# Shaping a minibinder against a DUF465 protein

The target, a DUF465 domain-containing protein from Alcaligenaceae: MQEWTQEESIAYECARDAIGAEIALISAKIHDELEQGRLDDMVMQTLRAERSRLFQERAKLRAKDHEEIAKIRAMHGKIQTIT

The starting 71-residue minibinder: MSLAERLLRLIESGRLLVAWRSAEREAIREVREEAEREGRRPSEPEVRRLVVEITAASLVGFAIVELRRQQ

Computed backbone of the complex, before any changes:
């Protein structure tokens, strides 16, 4: 019965979920653009590049990256406006 | 309507399967085009991982748009 730090695991998962939510919103924009037919290639390229950056950020993130995790959570916490 | 009921209708319509196959093809294309632009040859496991991630993200995007249309 060794206890692992739940706070570290939770913070890590929260940061990954925050990045995933942004990826999901970008992916919805990409899909919406594709369904409407004629797309601005620059808009699509920008959205795909931003999503690719987020994929890389999530893939590089490790549970021991406490400063980066806190940064990610703080950044996405500021985008809490709903309306 | 609950979110779960709306998701079940989307799945039962068969549109998710069609979207999945299309998203996978586009994901493969996206990985290849990026690799060519950067002058890289990613390993096969890395390509597979990227394709899975992009395919999954594209399906979530599809679901979000479809659920918005059912409002």
């Amino acid at each position: 019965m060794q206890e692992w730090t739940q706070e570290e695991s939770i913070a890590y998962e929260c940061a990954r979920d925050a990045i995933g939510a942004e990826i999901a919103l970008i992916s919805a924009k990409i899909h919406d653009e594709l369904e409407q037919g004629r797309l601005d290639d620059m808009v699509m390229q920008t959205l795909r590049a931003e999503r690719s950056r987020l994929f890389q950020e999530r893939a590089k993130l490790r549970a021991k990256d406490h400063e980066e995790i806190a940064k990610i959570r703080a950044m996405h916490g500021k985008i809490q406006t709903i309306t | 309507m609950s979110l779960a009921e709306r998701l079940l209708r989307l799945i039962e319509s068969g549109r998710l399967l069609v979207a999945w196959r299309s998203a996978e093809r586009e994901a493969i294309r996206e990985v290849r085009e990026e690799a060519e632009r950067e002058g890289r040859r990613p390993s096969e496991p890395e390509v597979r991982r990227l394709v899975v991630e992009i395919t999954a993200a594209s399906l979530v995007g599809f679901a979000i748009v479809e659920l918005r249309r059912q409002q």

The site is helical. Target Ala24, Ala28 and Phe55 offer nonpolar surface, bordered by target His31, Asp32, Glu35 and Arg51. The binder lays its third helix across it, with the second alongside.

All structures and binding outcomes here are computed predictions, not measurements. Each round edits the incumbent, the best binder so far. Residues belong to the binder unless marked as the target's.

## The middle of the third helix

Round 1 puts arginine in place of Ile54, which rests on target Phe55, and aspartate in place of Ser58, which grazes target Ser27 and Arg51. The pair is inferior by the score and is dropped. No reliable complex emerges to show why.

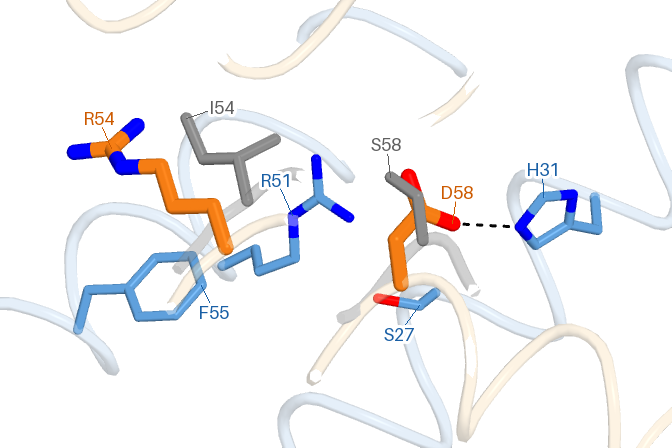
Aspartate 58 and arginine 54 near target Ser27, Arg51 and Phe55, with old side chains gray, new ones orange and target residues blue. Dashes in these pictures mark polar contacts in a single prediction; some don't hold up in repeat predictions, and the text doesn't count them.

Round 2 tries leucine in place of Ala57, aspartate in place of Ser58 again, and serine in place of Val65. Ala57 touches target Phe55 and makes a backbone hydrogen bond to target Ser27; Val65 lies against target Ala28, His31 and Asp32. The set is far superior by the score and becomes the incumbent.

Leu57 now spans target Gly20, Ile23, Phe55 and Arg58, probably filling space that alanine leaves empty. Asp58 hydrogen-bonds to target Ser27 and His31 and forms a salt bridge with target Arg51. Ser65 offers target Asp32 a hydrogen bond, which valine cannot. Elsewhere, Arg15 and Glu26 gain salt bridges to target Glu35 and Arg51, respectively. Better packing and polar pairing may both contribute.

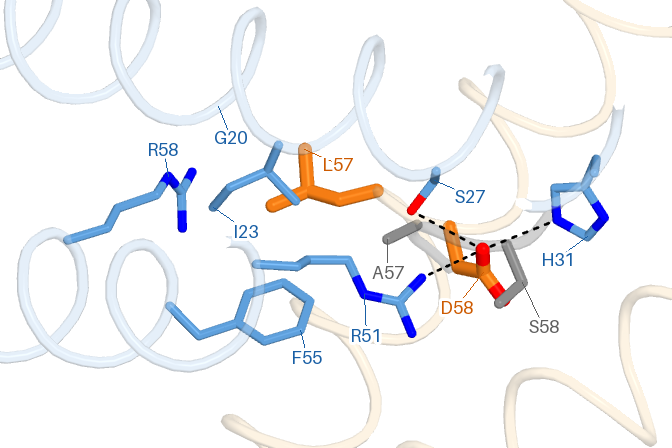
Leucine 57 and aspartate 58 among target Gly20, Ile23, His31, Arg51 and Phe55.

## The flanking helix and the nonpolar patches

Round 3 places valine in place of Arg15, the partner of target Glu35; alanine in place of Glu30, now hydrogen-bonded to target Ser52 and Gln56; and tyrosine in place of Phe62, which leans on target His31. These edits are expected to hurt badly and are discarded. The binder's placement becomes uncertain, perhaps because two polar links go at once.

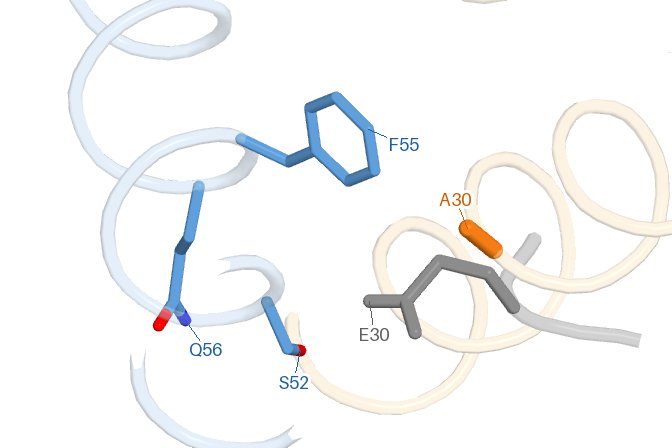
Alanine in place of Glu30, beside target Ser52, Phe55 and Gln56.

Round 4 brings arginine in place of Ile28, aspartate in place of Glu44 and alanine in place of Ser65. Only the serine steadily touches the target, at its Ala28 and Asp32. The result is computed to be unfavorable, so the incumbent stays. Ala65 still meets target Ala28 but loses the hydrogen bond, a plausible cost. Glu38 also loses a salt bridge to target Lys60.

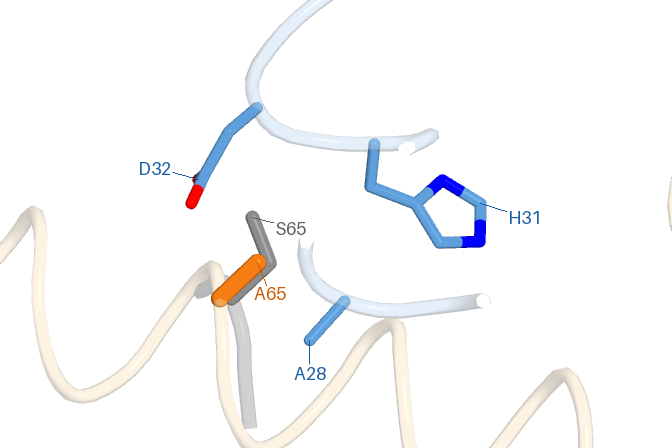
Alanine in place of Ser65, beside target Ala28, His31 and Asp32.

Round 5 has glycine in place of Glu34, isoleucine in place of Leu57, leucine in place of Phe62 and lysine in place of Ile64. The originals contact target Gln56, the Phe55 patch, His31 and Ala28, respectively. Far inferior by the score, the variant is dropped. It has no dependable docking; possibly glycine loosens its helix, or isoleucine's branch near the backbone fits poorly.

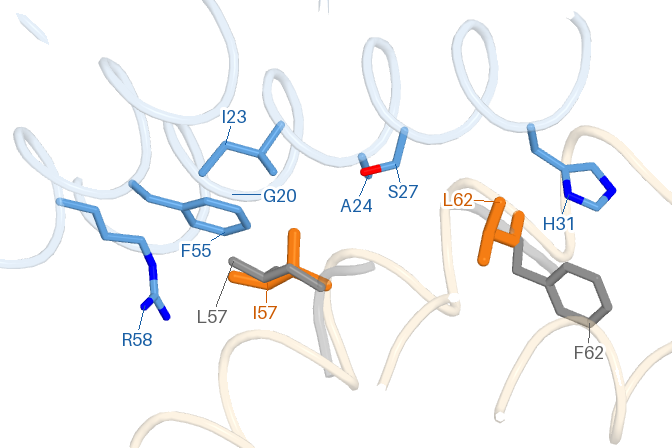
Isoleucine 57 and leucine 62 with target Ile23, His31 and Phe55.

Round 6 sets aspartate in place of Glu53, which bridges target Arg16 and Arg58; tryptophan in place of Gly61, which skims target Ala24, Ser27, Ala28 and His31; and histidine in place of Glu66, near the like-charged target Glu35. The trio is computed to be very unfavorable and is rejected. No clear arrangement results, and tryptophan may be too bulky where the helices approach closely.

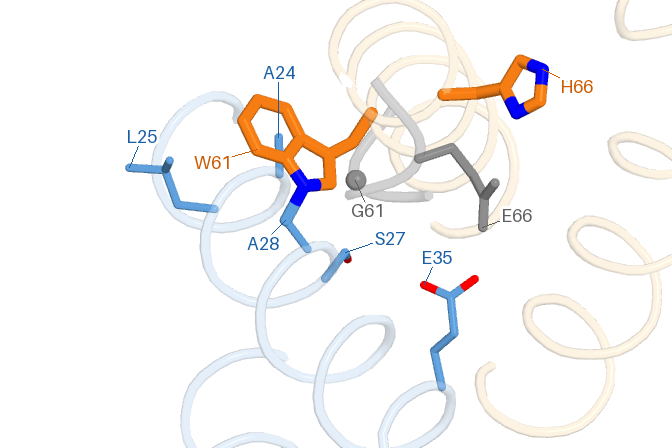
Tryptophan 61 and histidine 66 with target Ala24, Ala28 and Glu35.

Round 7 introduces arginine in place of both Glu33 and Ile54, asparagine in place of Glu38 and methionine in place of Gln70. Ile54 touches target Phe55 and Glu38 pairs with target Lys60; the others lack steady partners. Superior by the score, this becomes the incumbent. Arg54 still lies on target Phe55, presumably through its long side chain. The bridge to target Lys60 disappears, while Glu34 gains a hydrogen bond to target Ser52. These contacts single out no cause.

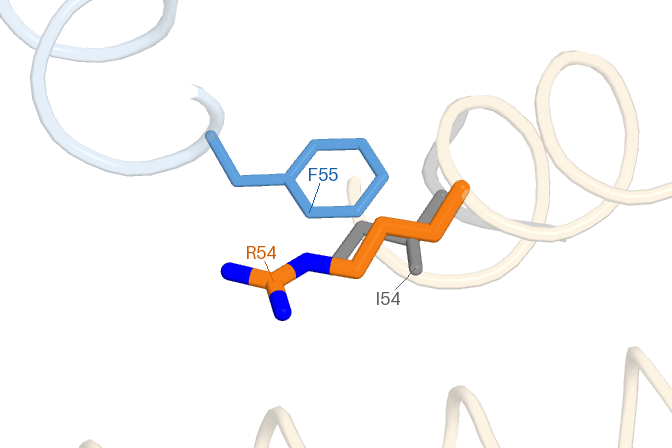
Arginine in place of Ile54, beside target Phe55.

Round 8 restores alanine in place of Leu57, which covers target Gly20, Ile23 and Phe55, and valine in place of Ser65, the partner of target Asp32. The reversal is expected to hurt greatly and is not kept. As in round 1, the complex is unresolved, suggesting that Arg54 and Asp58 together need support from Leu57, Ser65 or both.

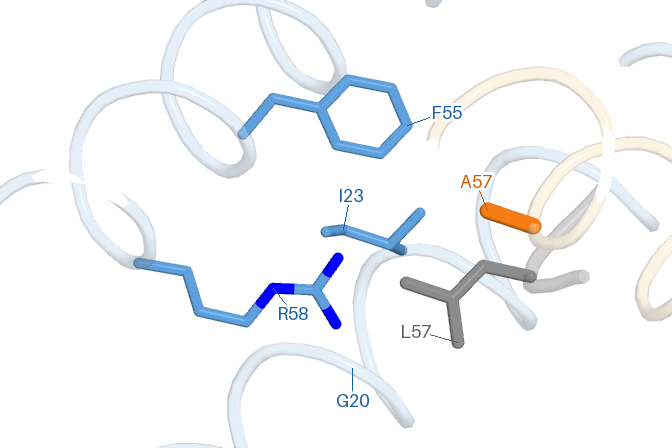
Alanine in place of Leu57, with target Gly20, Ile23 and Phe55.

Round 9 uses isoleucine in place of Leu57, on that same patch, and proline in place of Gly61, which brushes target Ala24, Ser27 and Ala28. The pair is far inferior by the score and is set aside. No trustworthy fit appears. Proline lacks a backbone hydrogen-bond donor and could distort the helix, though isoleucine may share the blame.

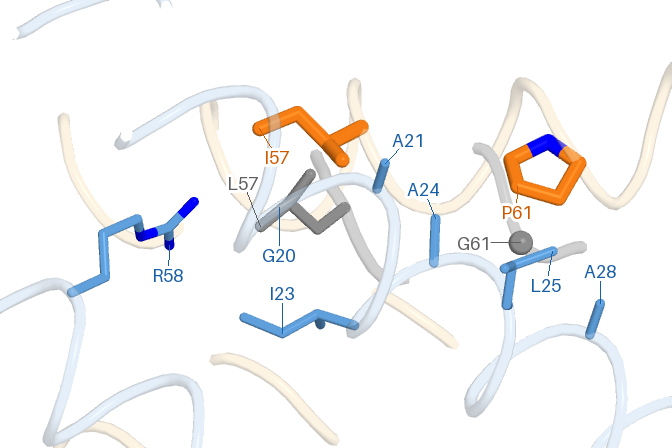
Isoleucine 57 and proline 61 with target Gly20, Ile23, Ala24 and Ala28.

## The charged borders

Round 10 puts methionine in place of Glu34, bonded to target Ser52; leucine in place of Ile64, on target Ala28; and asparagine in place of Arg69, which bridges target Asp32 and Glu35. This is computed to be strongly unfavorable, and the incumbent stands. None of the new residues holds a steady contact. Leu50 displaces Leu57 on target Phe55, and target Arg51 loses Glu26 and sits near the like-charged Arg54, suggesting that the binder has slid.

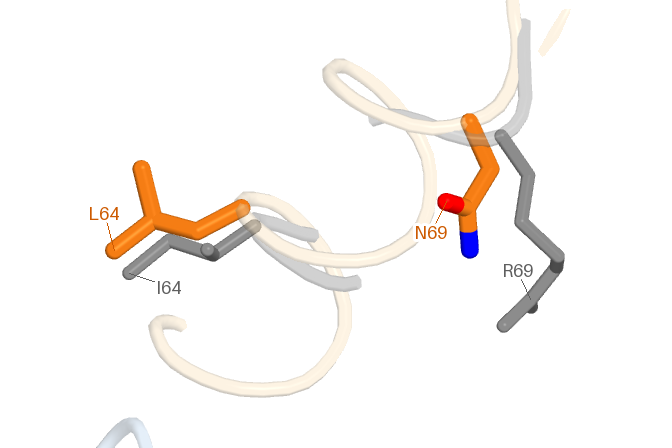
Asparagine 69 and leucine 64, with the old binder laid onto the new pose.

Round 11 tests aspartate in place of Glu30, threonine in place of Ser65, asparagine in place of Glu66 and histidine in place of Arg68. Glu30 now pairs with target Arg51, Ser65 bonds to target Asp32, Glu66 neighbors target Glu35, and Arg68 grazes target Leu25. Expected to hurt severely, the edits are dropped. The docking is uncertain; aspartate's shorter reach or threonine's extra methyl might matter.

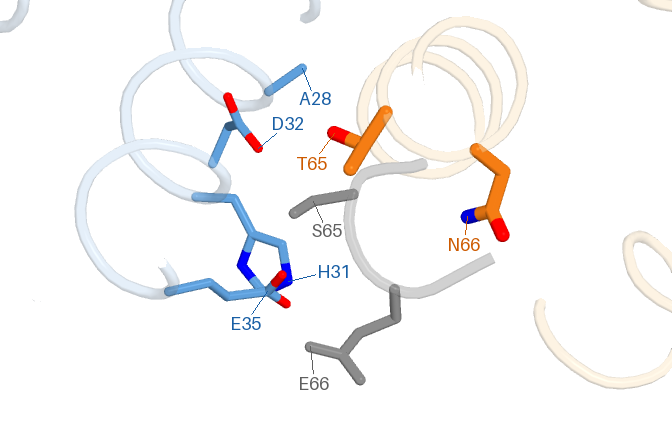
Threonine 65 and asparagine 66 with target Ala28, Asp32 and Glu35.

Round 12 takes lysine in place of Arg15, currently without a steady partner; tyrosine in place of Leu57, on the target's Phe55 patch; aspartate in place of Gly61, by target Ala24; and arginine in place of Glu66, near target Glu35. The variant is far inferior by the score and is discarded. It finds no convincing position, so crowding at 57 or 61 may outweigh any improved charge pairing.

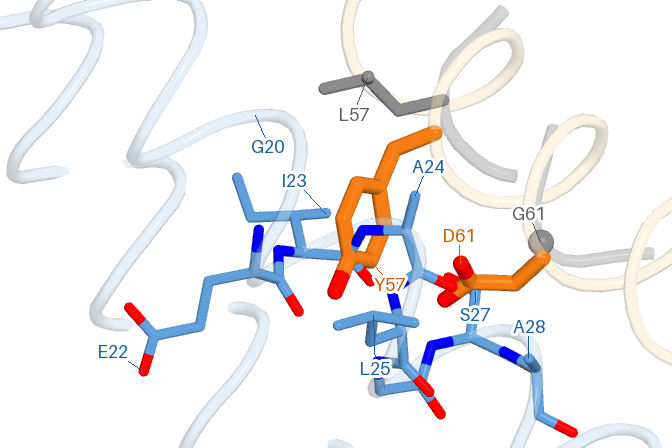
Tyrosine 57 and aspartate 61 laid onto the earlier pose, near target Gly20, Ile23 and Ala24.

Round 13 combines glycine in place of Ser65 with asparagine in place of Arg69. Both originals engage target Asp32, and the arginine also reaches target Glu35. The pair is computed to be highly unfavorable and is rejected. No settled complex forms, plausibly because this acidic patch loses two partners.

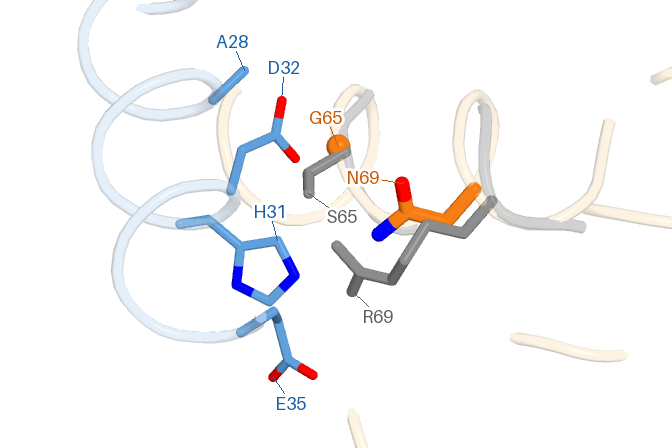
Glycine 65 and asparagine 69 with target Asp32 and Glu35.

Round 14 has arginine in place of Glu30, alanine in place of Glu34 and threonine in place of Ser65, altering the partners of target Arg51, Ser52 and Asp32, respectively. The incumbent remains, since these edits are expected to hurt considerably. The modelled placement is unreliable; repulsion between Arg30 and target Arg51 is one candidate cause.

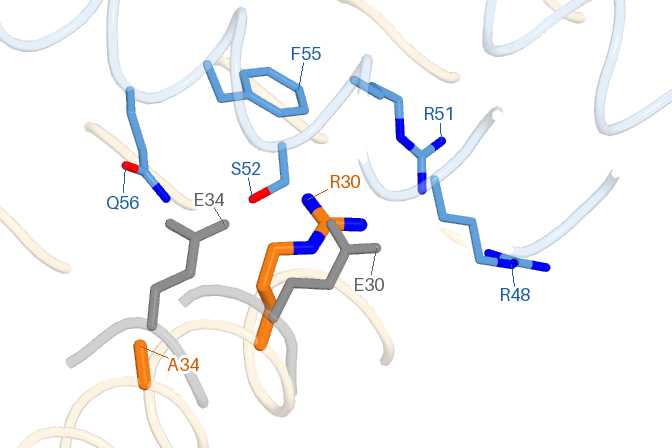
Arginine 30 and alanine 34 laid onto the earlier pose, near target Arg48, Arg51 and Ser52.

## The periphery and the central face

Round 15 puts asparagine in place of Ser22, in the second helix, and glutamate in place of Arg40, in a loop. Neither original steadily touches the target. The pair is expected to help and is carried forward. The new residues also lack steady contacts. Asn38 gains a hydrogen bond to target Gln56, but the contacts offer no direct explanation.

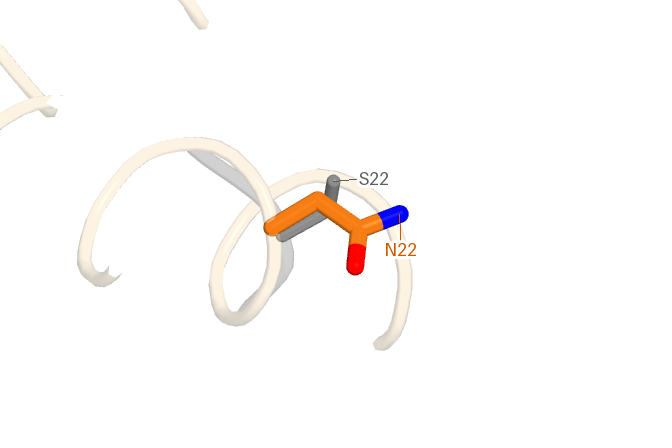
Asparagine in place of Ser22, with no target residue close enough to draw.

Round 16 tries methionine in place of Leu57, on target Gly20, Ile23 and Phe55, and asparagine in place of Phe62, on target His31. Far inferior by the score, the pair is dropped. Both new residues retain those neighbors, so the difference may lie in packing quality: methionine is more flexible than leucine, and asparagine lacks phenylalanine's broad ring.

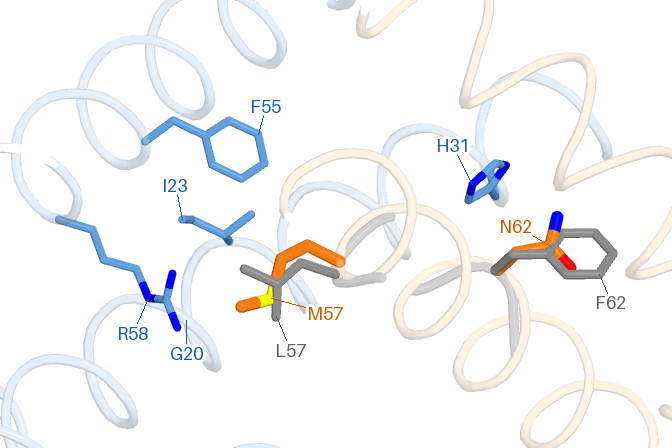
Methionine 57 and asparagine 62 with target Ile23, His31 and Phe55.

Round 17 sets leucine in place of Glu26, glycine in place of Glu53, tyrosine in place of Leu57 and lysine in place of Arg69. Leu57 occupies its usual patch, while Glu26 pairs with target Arg48 and Arg51, Glu53 with target Arg16 and Arg58, and Arg69 with target Asp32 and Glu35. The set is computed to be very unfavorable and is not kept. No credible docking remains, perhaps through lost salt bridges or tyrosine's bulk.

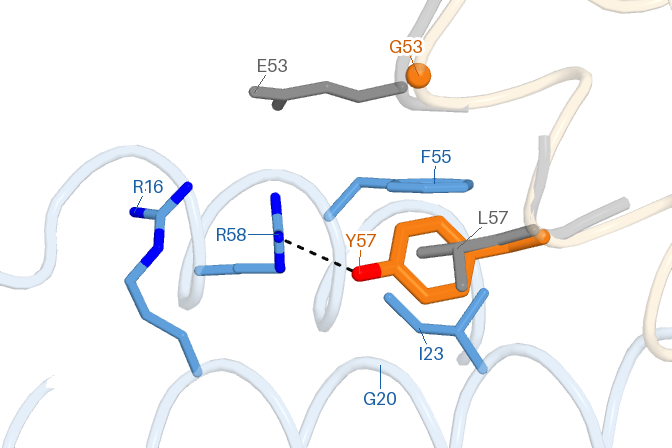
Tyrosine 57 and glycine 53 with target Arg16, Phe55 and Arg58.

## The whole interface

The overall best design, far superior to the start by the score, carries the edits of rounds 2, 7 and 15: MSLAERLLRLIESGRLLVAWRNAEREAIREVRREAERNGERPSEPEVRRLVVERTALDLVGFAISELRRMQ

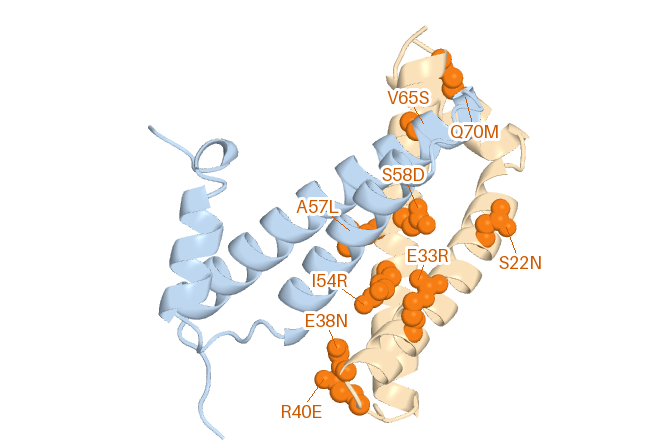
The final complex, target pale blue and binder pale orange, with side chains that differ from the start as orange spheres.

Because edits always come in groups, each position's preference is an inference. The predictions favor a third helix with leucine at 57 against target Gly20, Ile23 and Phe55, phenylalanine at 62 on target His31, and nonpolar Val60 and Ile64 over target Ala24 and Ala28.

Around that core they favor complementary polar groups: acids at 26, 53 and 58 for the target's arginines, a small hydrogen-bonding serine at 65 for target Asp32, and arginine at 69 for target Asp32 and Glu35. They disfavor designs that put bulk, charge or proline at 61, resize or reshape Leu57, or strip the target's charged borders of their partners.